Shaping a nanobody for a bacterial DUF1667 protein

This site asks a binder to cover greasy leucine and valine side chains while satisfying the acidic groups and exposed backbone beside them. The target is a bacterial DUF1667 domain-containing protein, possibly just one domain of it. All structures and binding effects here are computed, not measured.

Target sequence: MQLVCIVCPNGCRLDVTREGEGVKVEGARCKRGVKFAEEETIRPMRTVTSSVKTTVKGWRVVPVRTDGEIPKDKIFHLMSLLKDVTVTTPLPIGSVVAENVFGSGVNVVTTADMEEENE

Starting nanobody: EVQLVESGGGLVRAGGSLRLSCAASLRSNSYVIISMGWFRQDPGKEREFVAAIGMGSGITSYPDSVKGRFTISKDNARNAVYLQMNNLKPEDTAVYYCAVAQQPLESVETARYWGQGTQVTVSS

A model of the two together, with the target as the first chain:
């Protein structure tokens, strides 16, 4: 992965390689360039797909996803939060089941259109 | 939209007990409740967090001012929560509001829908 460092006037060209749980940074002239490269490559962001409980007839679970990305290190907390969700009525696709997770502005929304209340 | 109905407020002597109830009615089938709880407000002051419970997990939360005296519980079949208030003190006098959210209740800003409030008055 190649980056151009933007933290100082030198504009160093950086070669960043993943090594185990960290990164190897080449081309940095200062500690700030190394930190920049680590932050751009180590803080992975994810869209999360999961399911939540339901009492709606015909459904064992309701599939959901985040409507944006959250830090990978917050996924465990998201799964814990979703344990408080139970869908008790049929929902149209895209319905919010958890809002503003961790103050991030990202919601968890349904990804299936639950059939119909008319059946 | 969610309609909340509180009950159980009243006048009680210091040291006494009250049990508040709140039931949620869903007018629309689009709102999923994650957390329910209670706040209270003295005249001229901001609403204060009192108790919350996660509707799936049953995990409860209380500030130090009521911990050990107040207990929140839930009845998922009725979409209801209850606040058992024991060893009441005059400083517990307030209007108590039920609240719901699609996120953990921690503050006024996290609540989405509110009840009308029920008065609790504790006389010395």
């Amino acid at each position: 992965m190649q980056l151009v460092c933007i933290v100082c006037p030198n504009g160093c060209r950086l070669d960043v390689t993943r090594e185990g749980e960290g990164v190897k940074v080449e081309g940095a002239r200062c500690k700030r360039g190394v930190k920049f490269a680590e932050e751009e490559t180590i803080r992975p962001m994810r869209t999360v797909t999961s399911s939540v409980k339901t009492t709606v007839k015909g459904w064992r679970v309701v599939p959901v996803r985040t409507d944006g990305e959250i830090p990978k290190d917050k996924i465990f907390h998201l799964m814990s939060l979703l344990k408080d969700v139970t869908v008790t009525t049929p929902l149209p696709i895209g319905s919010v089941v958890a809002e503003n997770v961790f103050g991030s502005g990202v919601n968890v929304v349904t990804t299936a259109d639950m059939e119909e209340e008319n059946e | 939209e969610v309609q909340l109905v509180e009950s159980g407020g009243g006048l009680v002597r210091a040291g006494g007990s009250l049990r508040l109830s709140c039931a949620a009615s869903l007018r629309s089938n689009s709102y999923v409740i994650i957390s329910m709880g209670w706040f209270r407000q003295d005249p001229g002051k901001e609403r204060e967090f009192v108790a919350a419970i996660g509707m799936g997990s049953g995990i409860t939360s209380y500030p130090d001012s009521v911990k050990g005296r107040f207990t929140i519980s839930k009845d998922n079949a009725r979409n209801a929560v209850y606040l058992q208030m024991n060893n009441l003190k005059p400083e517990d006098t307030a209007v108590y509001y039920c609240a719901v959210a699609q996120q953990p209740l921690e503050s006024v800003e996290t609540a989405r829908y509110w009840g009308q409030g029920t008065q609790v008055t504790v006389s010395s």

Numbering runs sequentially along each chain, without an antibody scheme. The nanobody meets the target through its loops CDR1, CDR2 and CDR3. Each mutant is made from the best design so far and compared with it.

Q: The binder's Ile34, in CDR1, rests against target Leu81, Val85 and Ala98. Can I order Ile34 to Val without worrying about losing binding?

A: Yes, predicted binding improves, and the mutation is carried forward. Valine only grazes target Leu81, Asp84, Val85 and Val97. Being one carbon smaller, it may let neighbouring residues settle more comfortably.

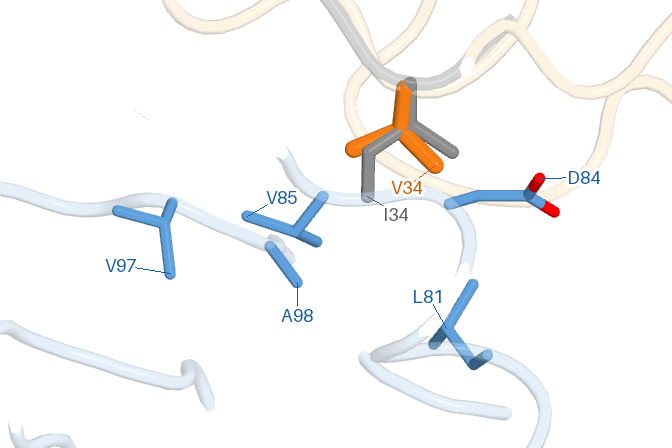
Ile34 to Val near target Leu81, Val85 and Ala98, with the old side chain gray, the new one orange and target residues blue. Throughout, dashed lines are the polar contacts of just the one model drawn; the description keeps to bonds found in a majority of the models.

Q: In CDR2, the binder's Gly56 hydrogen-bonds through its backbone to target Asp84. How would Gly56 to Phe change engagement?

A: It greatly weakens predicted engagement, and no reliable bound arrangement emerges. The ring may not fit, or the loop may need a backbone shape that favors glycine.

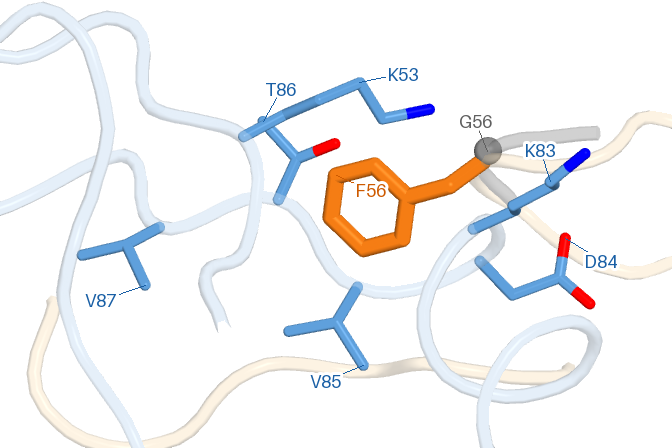
Gly56 to Phe, overlaid on the earlier design's pose, near target Lys83, Asp84 and Val85.

Q: The binder's Gly54, also in CDR2, just brushes target Asp84. Which binds more tightly, the Gly54 to Lys mutant or the best design so far?

A: The best design so far, by a wide predicted margin. The mutant cannot be placed with any certainty. Lysine could in principle pair with aspartate, but there may be no room for it here.

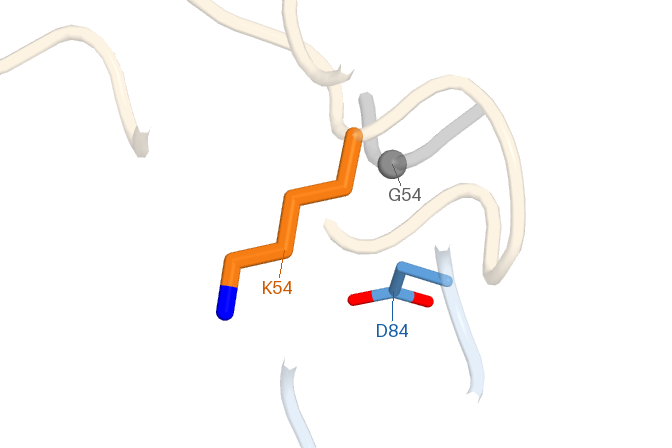
Gly54 to Lys beside target Asp84.

Q: The binder's Val32, in CDR1, sits against target Val97. Is Val32 to Leu safe to order?

A: No, predicted binding drops sharply, leaving no dependable docked structure. Leucine is also hydrophobic, so its greater reach and different branching are the likely trouble.

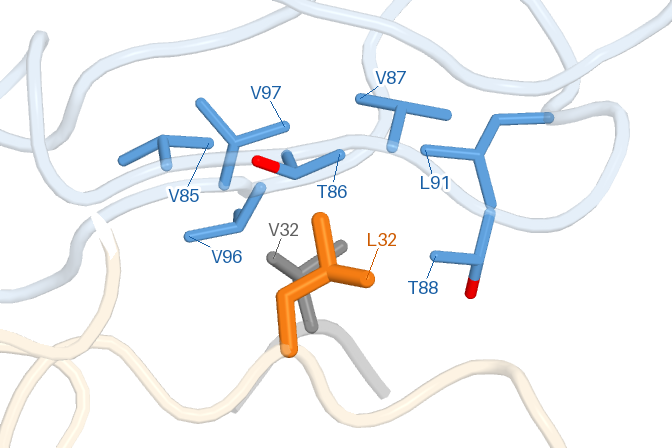
Val32 to Leu near target Val85, Leu91 and Val97.

Q: Binder Ser30 grazes target Leu91, Val32 meets Val97, Ser57 hydrogen-bonds to Asp84, and Gly58 brushes Asp84. What do Ser30 to Asn, Val32 to Leu, Ser57 to Asn and Gly58 to Leu together do to engagement?

A: They weaken it greatly in the model, which finds no convincing fit. Leu32 does similar damage alone, so this says little about the other mutations.

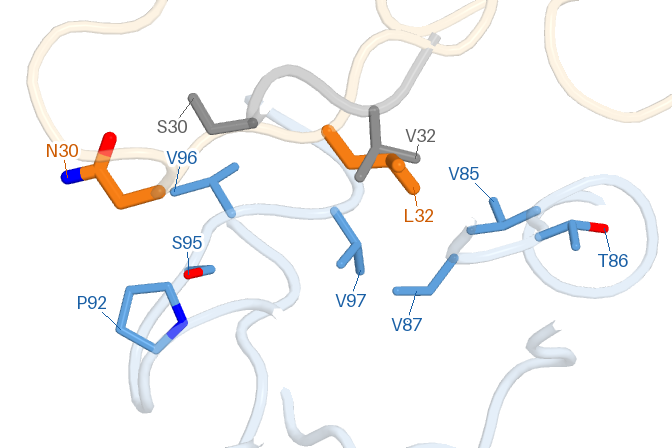
Val32 to Leu and Ser30 to Asn near target Pro92, Val96 and Val97.

Q: The binder's Ser57, in CDR2, hydrogen-bonds to target Asp84 through both backbone and side chain. Does the Ser57 to Glu mutant or the best design so far bind more tightly?

A: The best design so far is predicted to be far tighter, and the mutant's placement is uncertain. Glutamate removes the hydroxyl donor and probably brings a longer, negative side chain up against a negative partner.

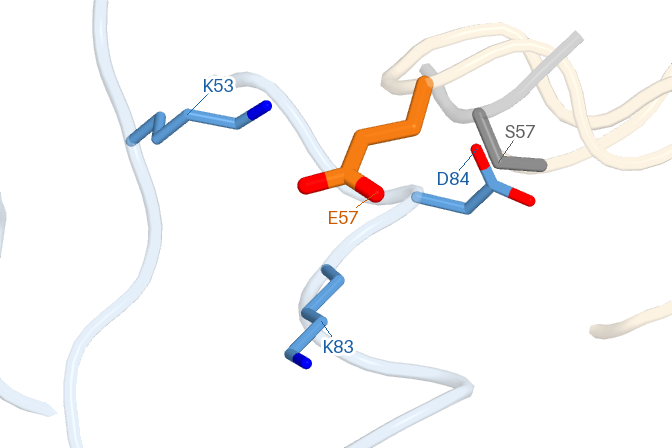
Ser57 to Glu near target Lys53, Lys83 and Asp84.

Q: Can I order Val32 to Ile, at the binder's contact with target Val97, and keep binding?

A: No, binding is expected to drop, though less than with leucine. Isoleucine still meets Val97. Binder Gln102 loses its packing against target Val96, while binder Arg112 gains a salt bridge to target Glu99. Valine-like branching seems to help, but the extra carbon may still crowd the site.

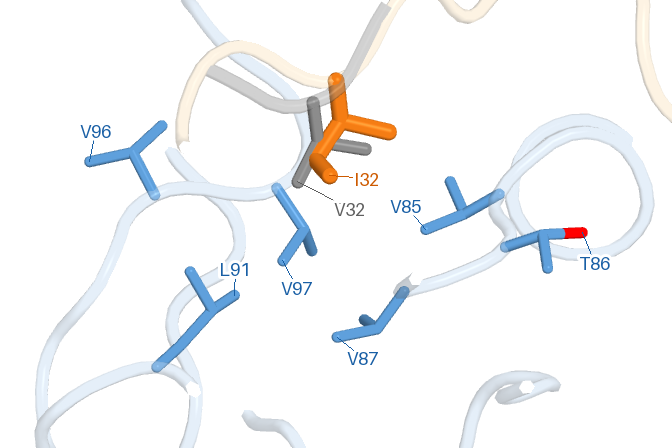
Val32 to Ile near target Leu91, Val96 and Val97.

Q: Binder Asn29 lies against target Thr89, Ser30 near Leu91, Val32 on Val97 and Ser57 on Asp84. How would Asn29 to His, Ser30 to Asp, Val32 to Ile and Ser57 to Thr jointly change engagement?

A: They weaken predicted engagement. His29 and Ile32 keep the old partners, Asp30 grazes target Leu91 and Val96, and Thr57 retains the hydrogen bonds while packing against target Lys83 and Asp84. Binder Gln102 loses Val96 and trades its backbone-to-backbone bond with Glu99 for a side-chain one, and Arg112 pairs with Glu99. Ile32 is unfavorable alone and may account for the drop, but the other effects cannot be separated.

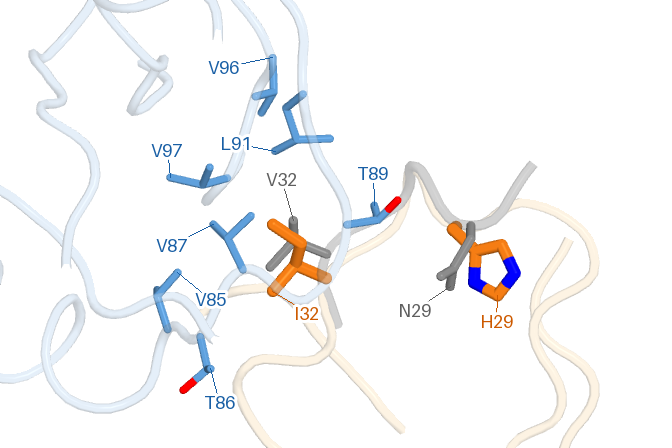
Val32 to Ile and Asn29 to His near target Thr89, Leu91 and Val97.

Q: The binder's Gly54 makes only glancing contact with target Asp84. How does Gly54 to Pro compare with the best design so far?

A: The best design so far is predicted to bind much more tightly, even though proline packs against Asp84. Since lysine also fares badly, this position probably needs glycine's small size or backbone freedom.

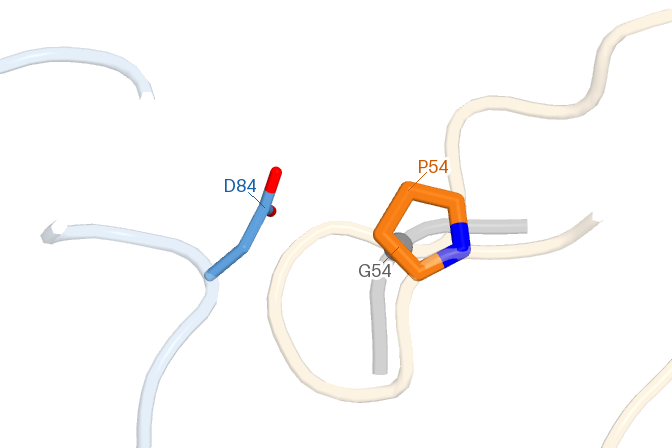
Gly54 to Pro beside target Asp84.

Q: The binder's Ile33, in CDR1, hardly reaches target Asp84. Can I order Ile33 to Trp without risking binding?

A: No, predicted binding falls steeply, with no trustworthy model of the complex. So slight a contact does not explain this. The bulky ring may disturb the nanobody's own loops.

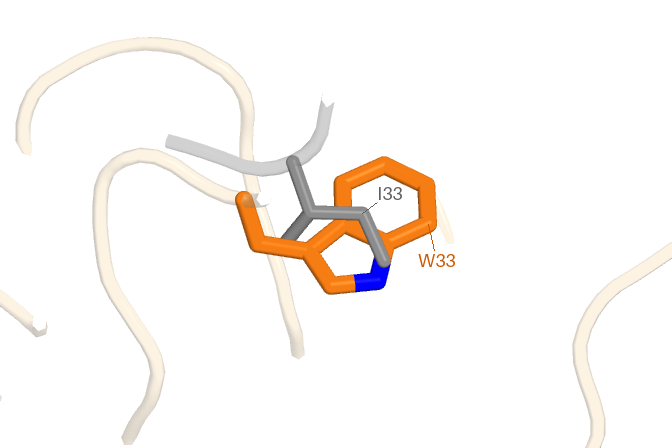
Ile33 to Trp, with no target residue close enough to be drawn.

Q: In CDR3, the binder's Gln103 lightly touches target Glu99 and Asn100. What would Gln103 to Val do to engagement?

A: It weakens it in the prediction. Valine skims those residues plus target Leu81 and Val101. Binder Gln102 again loses Val96 and switches to a side-chain bond with the Glu99 backbone, and Arg112 forms its salt bridge. A branched, nonpolar residue may suit this polar edge less well.

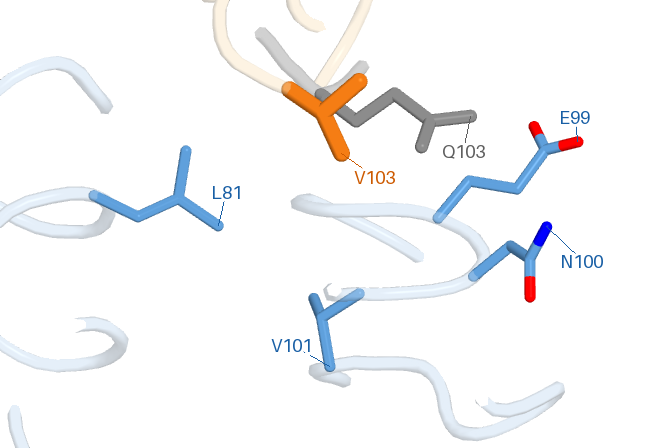
Gln103 to Val near target Leu81, Glu99, Asn100 and Val101.

Q: The binder's Gln102, in CDR3, packs against target Val96, Ala98 and Glu99 and hydrogen-bonds to the backbones of Val96 and Glu99. Which is tighter, the Gln102 to Asn mutant or the best design so far?

A: The best design so far, by a large computed margin. The mutant finds no clear seat on the target. Asparagine keeps the amide but is one carbon shorter, probably too short to reach the target's backbone.

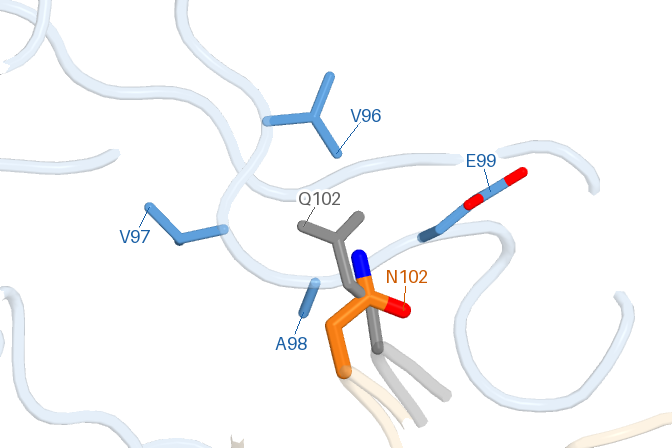
Gln102 to Asn near target Val96, Ala98 and Glu99.

Q: The binder's Arg112, in CDR3, bridges to target Glu99 in the starting design but only grazes it now. Is Arg112 to Phe a safe order?

A: No, binding is expected to fall sharply, and the docking becomes unreliable. A positive charge near Glu99 may help even without a close salt bridge, or the ring may upset the loop.

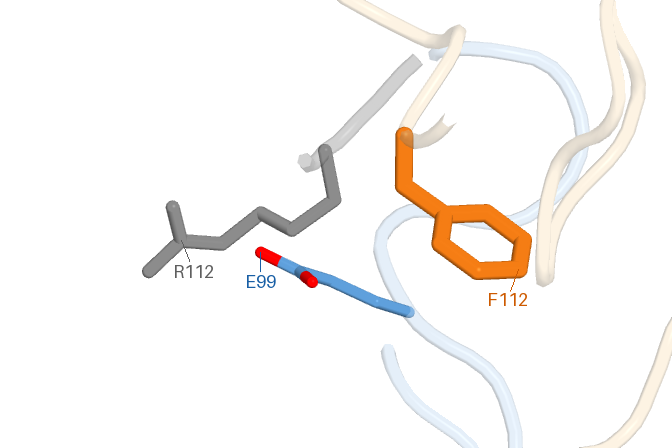
Arg112 to Phe beside target Glu99.

Q: How would Ser57 to Lys, replacing the binder's hydroxyl that bonds to target Asp84, change engagement?

A: It greatly weakens modelled engagement, giving no credible bound structure. With both lysine and glutamate faring badly, length and the lost hydroxyl seem to matter more than the sign of the charge.

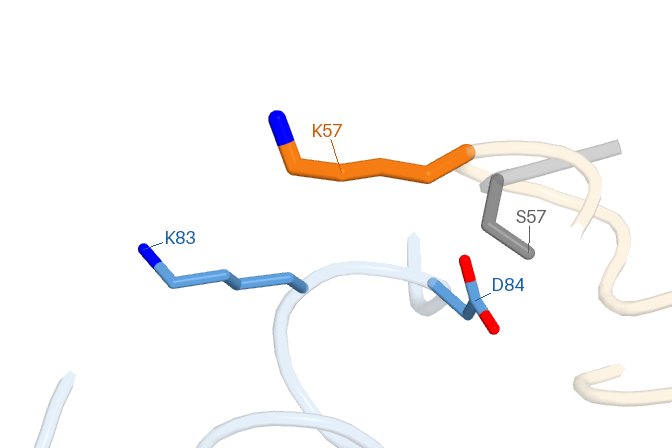
Ser57 to Lys near target Lys83 and Asp84.

Q: At that same hydrogen-bonding partner of target Asp84, compare the Ser57 to Thr mutant with the best design so far: which binds more tightly?

A: The mutant is predicted to, and Thr57 is carried forward. It keeps the hydrogen bonds and adds packing against target Lys83 and Asp84, probably through its extra methyl group. This benefit was apparently masked in the earlier combination containing Ile32.

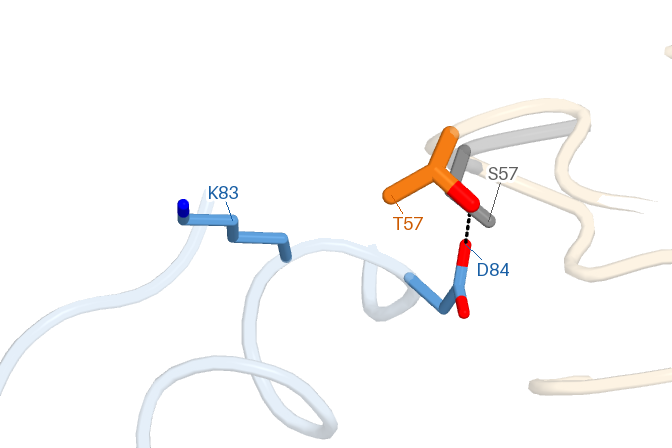
Ser57 to Thr near target Lys83 and Asp84.

Q: In the binder's CDR1, Asn29 rests on target Thr89 and Ser30 grazes Leu91. Ser28, like Ser107 in CDR3, has no lasting target contact. Can I order Ser28 to Asn, Asn29 to Ser, Ser30 to Asn and Ser107 to Thr together without losing binding?

A: Yes, predicted binding improves, and all are carried forward. Asn30 packs against Leu91, while Asn28, Ser29 and Thr107 make no persistent target contact. Binder Gln102 gives up its bond to Val96 and now holds the Glu99 backbone through its side chain. The Leu91 contact may help, but no single mutation can take the credit.

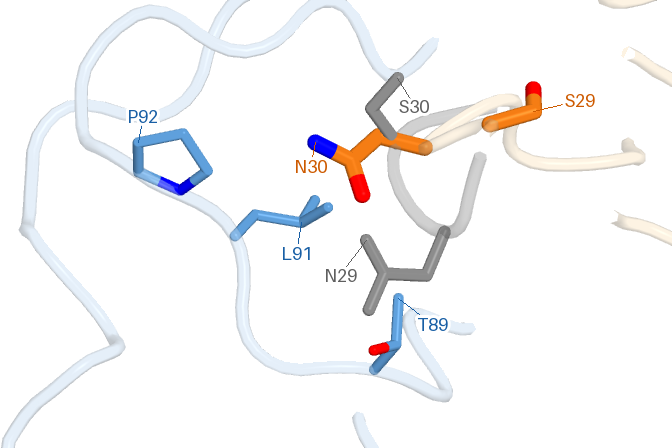
Ser30 to Asn and Asn29 to Ser near target Thr89, Leu91 and Pro92.

Q: The binder's Gln102 now packs against target Ala98 and Glu99 and bonds to the Glu99 backbone. How would Gln102 to Tyr change engagement?

A: It severely weakens predicted engagement, and no settled binding position appears. Together with the asparagine result, this suggests a need for glutamine's particular reach and slim, flexible shape.

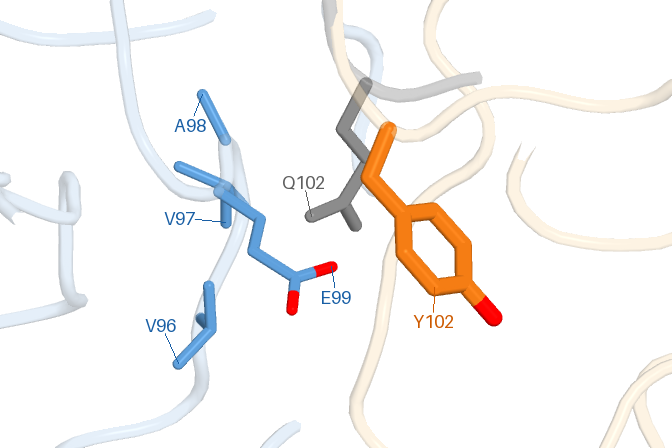
Gln102 to Tyr near target Val96, Ala98 and Glu99.

The best design overall carries Ser28 to Asn, Asn29 to Ser, Ser30 to Asn, Ile34 to Val, Ser57 to Thr and Ser107 to Thr. It is predicted to bind far better than the start, with a confidently modelled interface.

Final nanobody: EVQLVESGGGLVRAGGSLRLSCAASLRNSNYVIVSMGWFRQDPGKEREFVAAIGMGTGITSYPDSVKGRFTISKDNARNAVYLQMNNLKPEDTAVYYCAVAQQPLETVETARYWGQGTQVTVSS

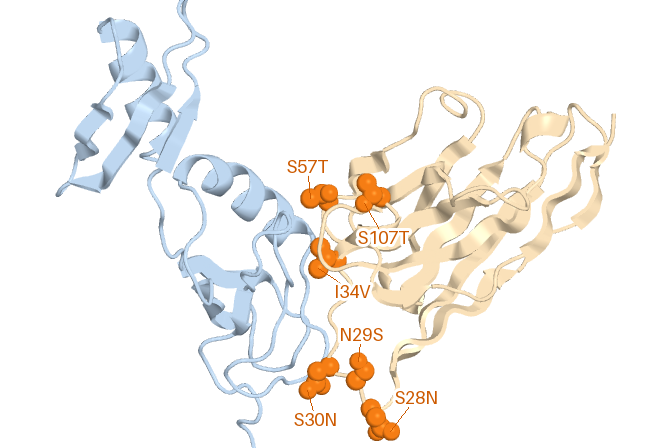
The final complex, with the target pale blue, the binder pale orange and side chains that differ from the start as orange spheres.

The predictions favor compact side chains against this target. Its Asp84 wants hydrogen bonds from the binder's Gly56 backbone and a small hydroxyl residue at 57, preferably threonine, with glycine kept at 54. Its hydrophobic patch favors binder Val32 on Val97 and Val34 by Val85, with Pro104 covering Leu81 and Asn30 meeting Leu91, though neither of those two is tested alone. Around target Ala98 and Glu99, the predictions favor binder Gln102, supported by Gln103 and Arg112. They disfavor enlarging Val32, resizing Gln102, long charged residues at 57, and aromatic rings at 33, 56 or 112. An added contact or salt bridge is not enough by itself to make a better predicted binder.